The site on this N-acetyltransferase posed a problem of mixed chemistry. Its strands presented leucine, isoleucine and phenylalanine side chains alongside histidine, arginine and acidic residues, so a binder had to cover nonpolar surface while accommodating nearby charges. Every structure and binding outcome described here was computed, and none was measured.

The target sequence was: MKSDAKVTDAPGARRYEAHVEGRLAGFATYIRTPEMVAFLHTEVDPEFEGRGVGSSLARHALDEARERGQSVLAACPFIAGWIAHHPEYEDLEYRPRSAVSD

The starting binder, a 118-residue nanobody, was: EVQLVESGGGLVQPGGSLRLSCAASGFTFSSSLMSWVRQAPGKGLEWIGRIDTDGSTYYNPSLKSLVTISRDNSKNTLYLQMNSLRAEDTATYYCARIPTSLSEEEYWGQGTTVTVSS

The two are predicted to dock like this:
Amino acid sequence: MKSDAKVTDAPGARRYEAHVEGRLAGFATYIRTPEMVAFLHTEVDPEFEGRGVGSSLARHALDEARERGQSVLAACPFIAGWIAHHPEYEDLEYRPRSAVSD
Amino acid sequence: EVQLVESGGGLVQPGGSLRLSCAASGFTFSSSLMSWVRQAPGKGLEWIGRIDTDGSTYYNPSLKSLVTISRDNSKNTLYLQMNSLRAEDTATYYCARIPTSLSEEEYWGQGTTVTVSS
């Protein structure tokens, strides 16, 4: 079942926004470069918990990163956990080219 | 109102170390999530890491061994310690407040420039 959240990109604020019935219900902040997008923090208004707001944010943002050909750095716990439970997005995860030193 | 002022940038030789400061005012610093971000000349932004209210940190994996973020809530100051600096670390470094409620806005300082060069 699709959530009733409508997700849009707000590049001036460097975040994806989710609106439910015209009200801002949550957001996912990011920093975008040509090569990647780093998701820094995801917040869902407690009033809208349980309505799929966080999942809608994650799905929309990750689908758009794939469409743009960008890697994803999941620097926020929500997006990182969401990817762990949705392995079809694991291929987007940013990998350092070499981890020669920890 | 909200102000973030970075300082401590300058010229440093490769292999050197530098500590940047970010003085915060106009909001409750001790209850805010904070982040460091950098931008090399002609490049896009690169996230360095974040520090939560309890001092917990999370870093960009490609920078984790080079940087340490800390905060001093009694001085409303955020710090970035950088070690083993290389020419590729030349950038303008920004501190930023990460919004944690829908009424908060993202806010960035003006940045401080670090140049790593012989």

Numbering runs sequentially along each chain and follows no antibody scheme. All mutations were in the binder, and each trial was compared with the best design up to that point, called the working design.

Trial 1 combined p.Leu33Tyr in CDR1 with p.Thr100Arg in CDR3. Leu33 had rested against target His41, while Thr100 had grazed His41 and Glu43. For this variant, predicted affinity fell. No reliable pose emerged, so the effects of the two larger side chains could not be traced.

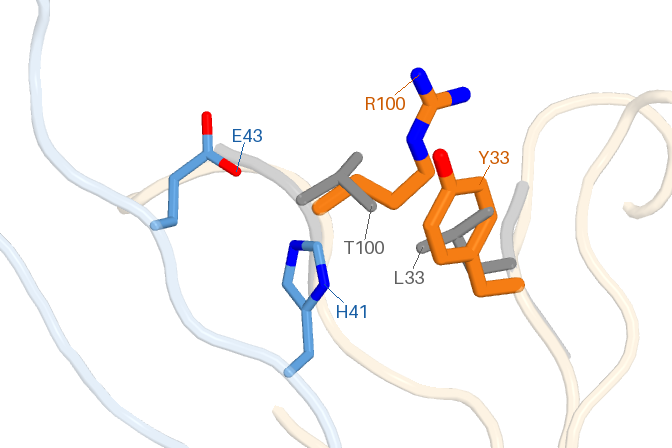
Mutations p.Thr100Arg and p.Leu33Tyr are shown near target His41 and Glu43, with old side chains gray, new ones orange and target residues blue. In every panel, a dashed line is a polar contact in that particular model; only those that persist from model to model count as bonds in the text.

Trial 2 tested p.Thr100Glu alone, at the same light contact with target His41 and Glu43. Adding it was predicted to weaken binding. The pose was uncertain, although repulsion between the new carboxylate and Glu43 was a plausible cause.

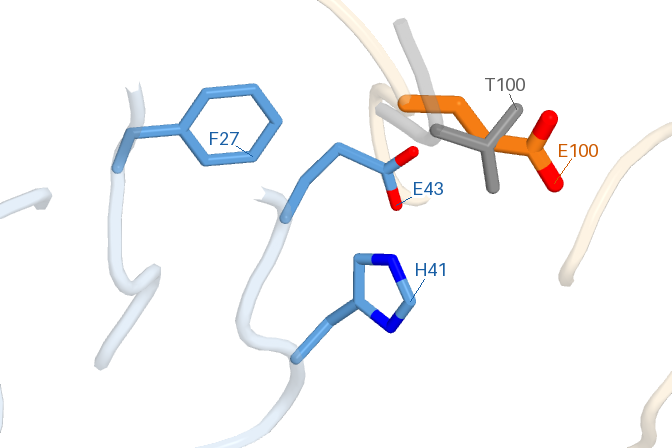
Mutation p.Thr100Glu is overlaid on the earlier pose beside target Phe27, His41 and Glu43.

Trial 3 paired p.Arg50Tyr in CDR2 with p.Glu104Leu in CDR3. Arg50 had hydrogen-bonded to the backbone of target Leu40, and Glu104 had brushed target Arg15. The computed outcome was a loss of binding. The variant could not be placed reliably, and either lost charge might have mattered.

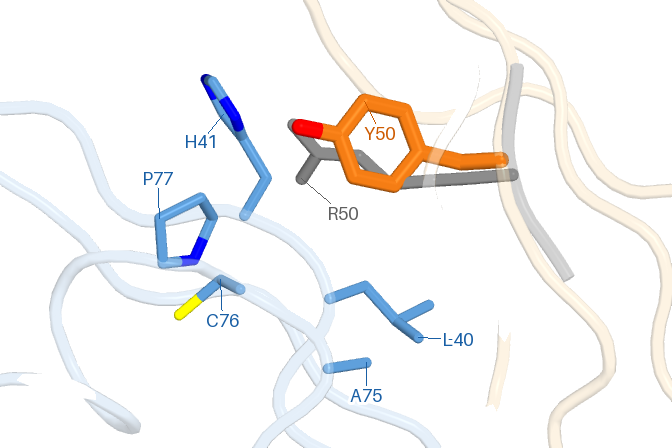
Mutation p.Arg50Tyr is shown with target Leu40, His41 and Ala75.

Trial 4 made only p.Arg50Val, replacing the hydrogen-bond donor to target Leu40. The variant was modelled as a compromised binder, with no dependable pose. Valine lacks both the reach and the donor groups of arginine, which probably cost the backbone bond.

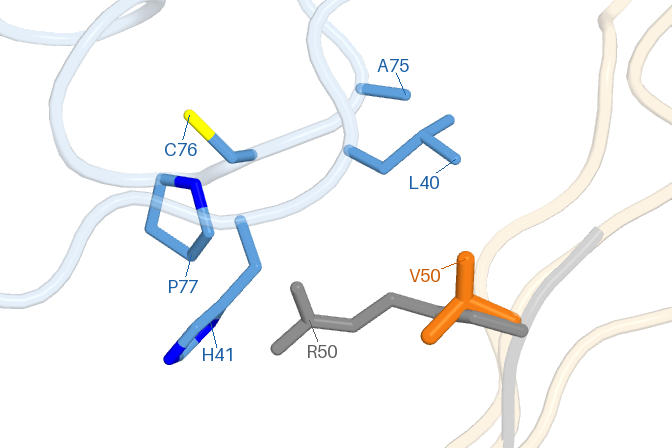
Mutation p.Arg50Val is overlaid on the earlier pose near target Leu40, His41 and Ala75.

Trial 5 joined p.Leu33Tyr with p.Leu102Ile. Leu33 had touched target His41, and Leu102 in CDR3 had lain across target Leu24, Ala25, Gly26, Phe27 and Asp45. Upon these mutations, the complex was predicted to form less readily. Its geometry was unresolved, and added bulk at position 33 or altered branching at 102 could have been responsible.

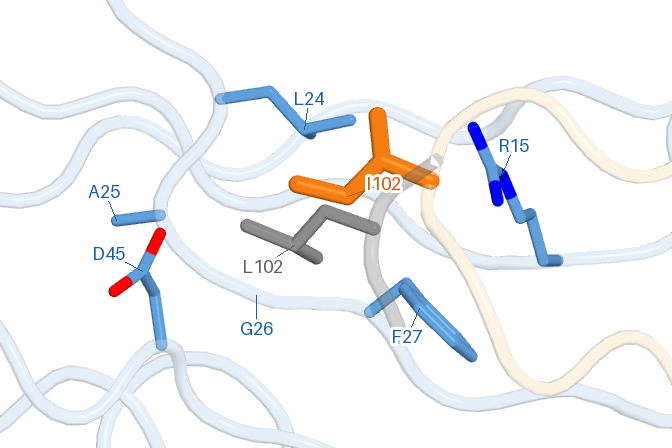
Mutation p.Leu102Ile is shown with target Leu24, Ala25, Gly26, Phe27 and Asp45.

Trial 6 introduced p.Thr53Ser at a CDR2 position with no consistent target contact. In models of the complex, the variant bound far more favorably, and it became the working design. Ser53 also made no lasting contact, and binder Leu102 lost its contact with target Gly26, so the contacts did not explain the gain. Removing a methyl group may have changed the loop's preferred shape.

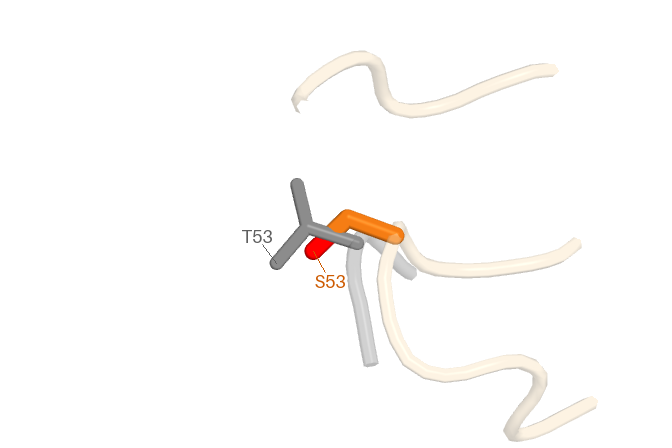
Mutation p.Thr53Ser is shown with no target residue close enough to draw.

Trial 7 combined p.Thr100Asp and p.Leu102Ile. In the new working design, Thr100 sat against target His41, and Leu102 against target Leu24, Ala25, Phe27, Glu43 and Asp45. Predicted affinity fell sharply, and no trustworthy pose remained. An acid near Glu43 and a poorer fit of isoleucine were both possible causes.

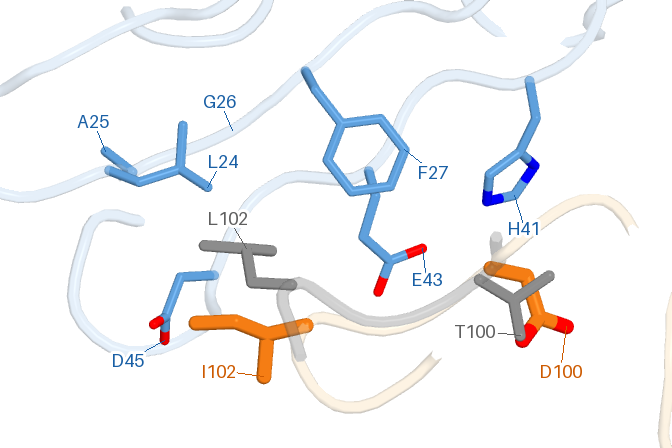
Mutations p.Leu102Ile and p.Thr100Asp are overlaid on the earlier pose near target Leu24, Phe27, His41, Glu43 and Asp45.

Trial 8 paired p.Tyr58Val in CDR2 with p.Glu106Pro in CDR3. Tyr58 had contacted target Ala75, while Glu106 had lain against target Arg14 and formed a salt bridge with it. Adding the pair was expected to make binding much weaker. The binder's position was uncertain. Proline cannot form the salt bridge and restricts the backbone, but this trial did not isolate it.

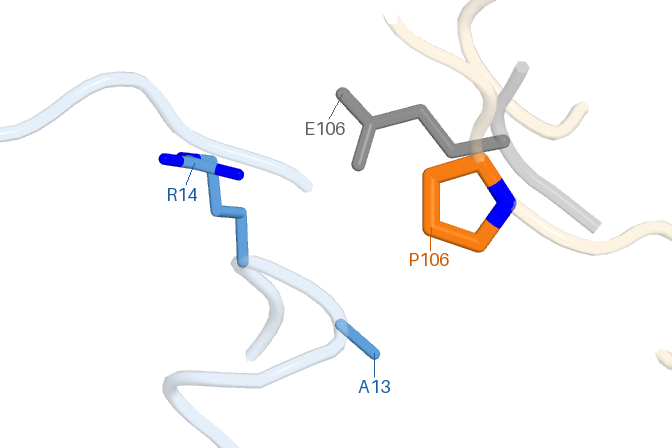
Mutation p.Glu106Pro is shown with target Ala13 and Arg14.

Trial 9 applied p.Leu33Trp to the leucine resting on target His41. The predicted outcome was a large loss of binding. No reliable pose was found, and the indole ring may have been too bulky for the space beside His41.

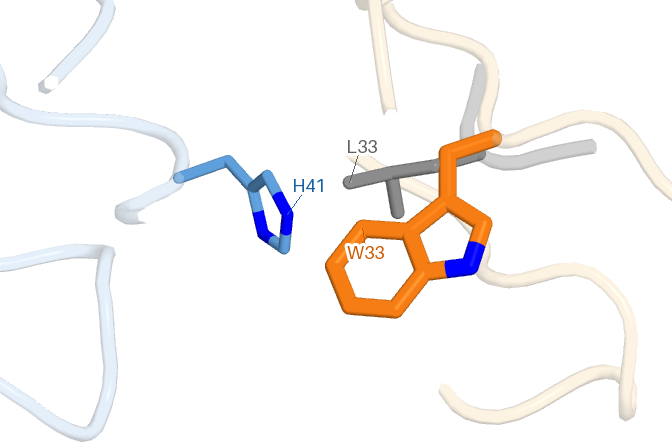
Mutation p.Leu33Trp is shown with target His41.

Trial 10 tested p.Thr100Ile at another contact with target His41. The variant behaved in the predictions as roughly equivalent to the working design and was not retained. Ile100 still met His41, suggesting that a similar beta-branched shape sufficed without the hydroxyl group.

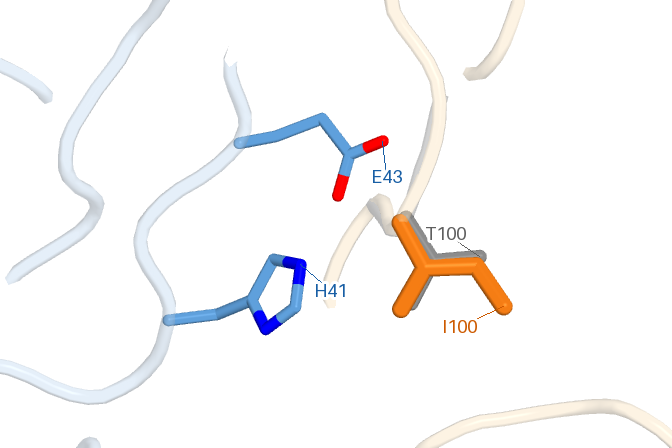
Mutation p.Thr100Ile is shown with target His41 and Glu43.

Trial 11 made p.Ser101Leu in CDR3, where serine had only skimmed target Phe27 and Glu43. Upon this mutation, the complex was predicted to form less readily. Leu101 lay against target Phe27, Glu43 and Asp45 and made a backbone hydrogen bond to Glu43. However, binder Trp47, Tyr58 and Ile98 lost their respective contacts with target Ala38, Ala75 and Leu40. The local fit had apparently come at the expense of the wider interface.

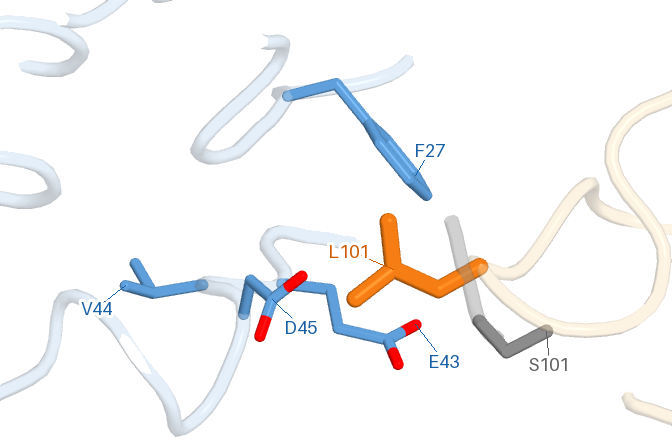
Mutation p.Ser101Leu is shown with target Phe27, Glu43, Val44 and Asp45.

Trial 12 combined p.Thr100Ile, at the contact with target His41, and p.Glu106Ala, at the salt bridge to target Arg14. In models of the complex, the variant bound far less favorably and had no well-defined pose. Because p.Thr100Ile alone had been neutral, loss of the glutamate and its salt bridge was the likely cause.

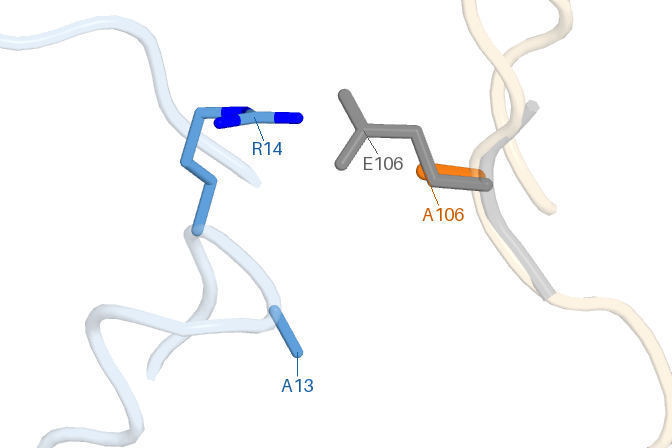
Mutation p.Glu106Ala is overlaid on the earlier pose beside target Ala13 and Arg14.

Trial 13 paired p.Arg50Leu with p.Thr100Leu. In this working design, Arg50 hydrogen-bonded to the backbone of target Ala75, and Thr100 touched target His41. Computed affinity fell steeply, leaving the pose undetermined. Loss of the arginine's bond would agree with trial 4, although Leu100 may also have contributed.

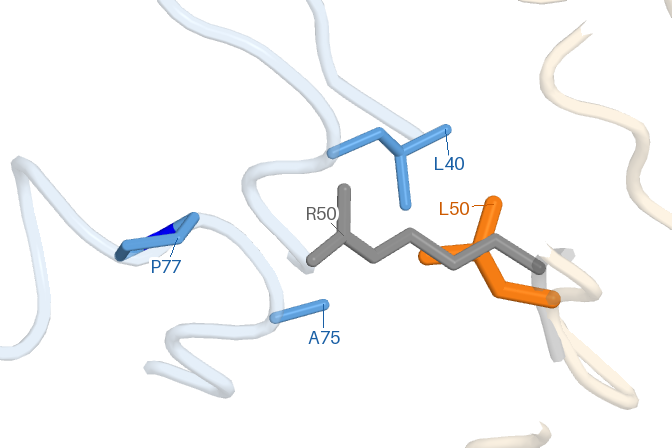
Mutation p.Arg50Leu is shown with target Leu40, Ala75 and Pro77.

Trial 14 examined p.Thr100Arg alone, again replacing the threonine against target His41. Adding it was predicted to weaken binding. Arg100 only grazed target His41 and Glu43, with no salt bridge, while binder Leu102 regained target Gly26. The long, flexible side chain seemed to sit less well on His41 than a compact one.

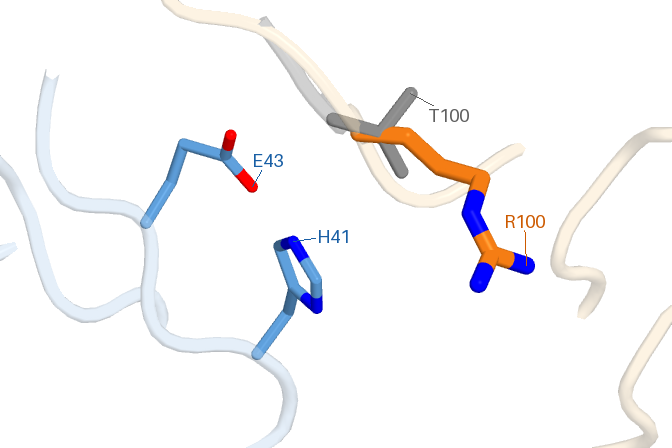
Mutation p.Thr100Arg is shown with target His41 and Glu43.

Trial 15 combined p.Arg50Phe and p.Ser101Phe. Arg50 had bonded to the backbone of target Ala75, and Ser101 had lightly touched target Phe27 and Glu43. The modelled outcome was a large loss of binding, without a credible pose. The missing donor at position 50 and nonpolar bulk at 101 both echoed earlier losses, but their effects could not be separated.

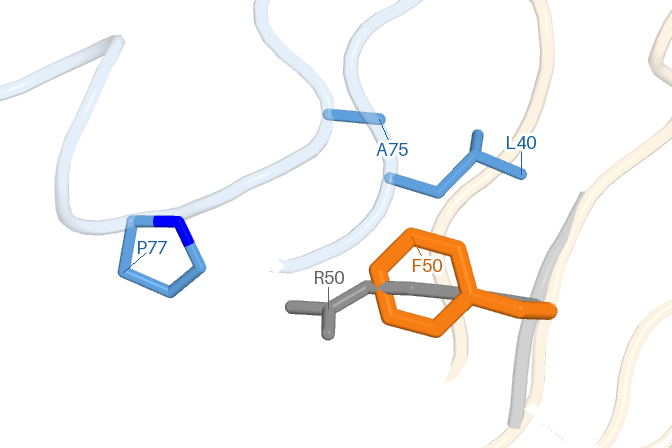
Mutation p.Arg50Phe is overlaid on the earlier pose near target Leu40, Ala75 and Pro77.

Trial 16 joined p.Tyr58Val with p.Ser101Lys. Tyr58 had rested on target Ala75, and Ser101 had brushed target Phe27 and Glu43. The variant behaved in the predictions as an improved binder and became the working design. Val58 kept the Ala75 contact and Lys101 remained as peripheral as serine, so the contacts left the gain unexplained. A positive charge near the target's acidic residues might have helped, but neither mutation was tested alone.

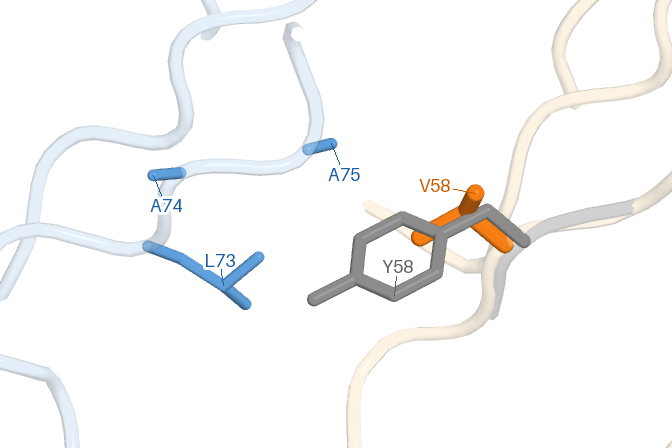
Mutation p.Tyr58Val is shown with target Leu73, Ala74 and Ala75.

Trial 17 paired p.Asp54Ser, at a CDR2 position without stable target contact, with p.Thr100Ile, at the contact with target His41. Upon these mutations, the complex was predicted to form more readily, and both were kept. Ser54 made no consistent contact, Ile100 stayed on His41, and binder Ile98 gained a contact with target Thr29. The earlier neutrality of p.Thr100Ile suggested a role for Ser54 or for the combination, although the background had since changed.

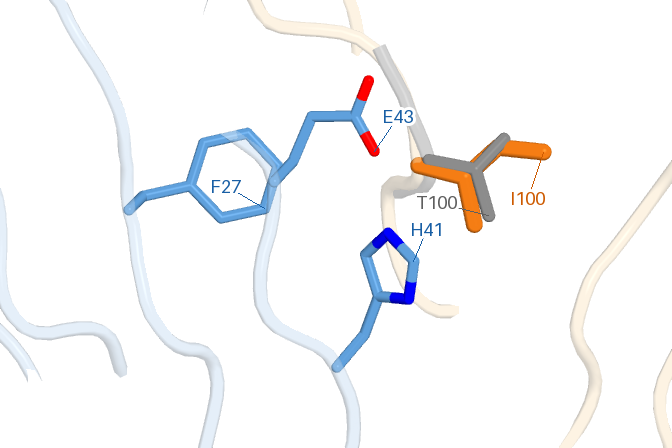
Mutation p.Thr100Ile is shown with target Phe27, His41 and Glu43.

The best design overall carried p.Thr53Ser, p.Asp54Ser, p.Tyr58Val, p.Thr100Ile and p.Ser101Lys. It was predicted to bind far better than the starting nanobody, and its interface was modelled with confidence.

Its sequence was: EVQLVESGGGLVQPGGSLRLSCAASGFTFSSSLMSWVRQAPGKGLEWIGRIDSSGSTVYNPSLKSLVTISRDNSKNTLYLQMNSLRAEDTATYYCARIPIKLSEEEYWGQGTTVTVSS

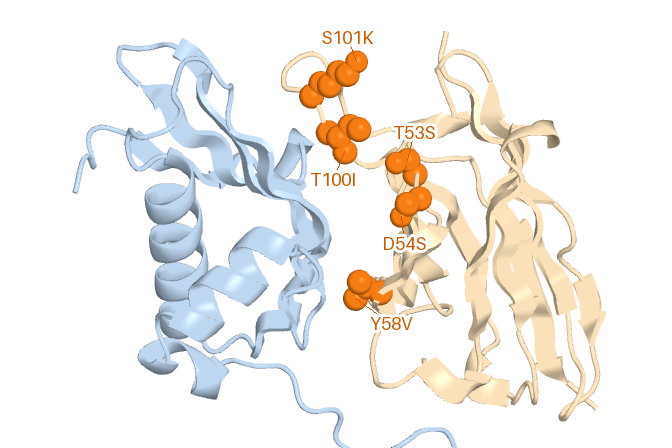
The whole final complex is shown with the target pale blue, the binder pale orange and the side chains that differ from the start as orange spheres.

The predictions favored broad nonpolar coverage supported by specific polar bonds. In the binder's framework, Trp47 covered target Ile31, Ala38, Leu40, Leu73 and Ala75, Val37 and Trp108 met target Ile31, and Pro61 met target Leu73, Tyr94 and Pro96. In CDR3, Ile98, Pro99 and Leu102 covered the surface around target Phe27 and Thr29, although none of these binder residues was varied alone. The polar bonds called for arginine at binder position 50, reaching the target backbone, and glutamate at 106, pairing with target Arg14.

Beside target His41, the models favored leucine at binder position 33 and threonine or isoleucine at 100. They also favored serine at 53 and, as parts of paired mutations, serine at 54, valine at 58 and lysine at 101. They argued against replacing Arg50 or Glu106, and against large aromatics at 33, charged residues at 100, bulky nonpolar residues at 101 and, less certainly, isoleucine at 102.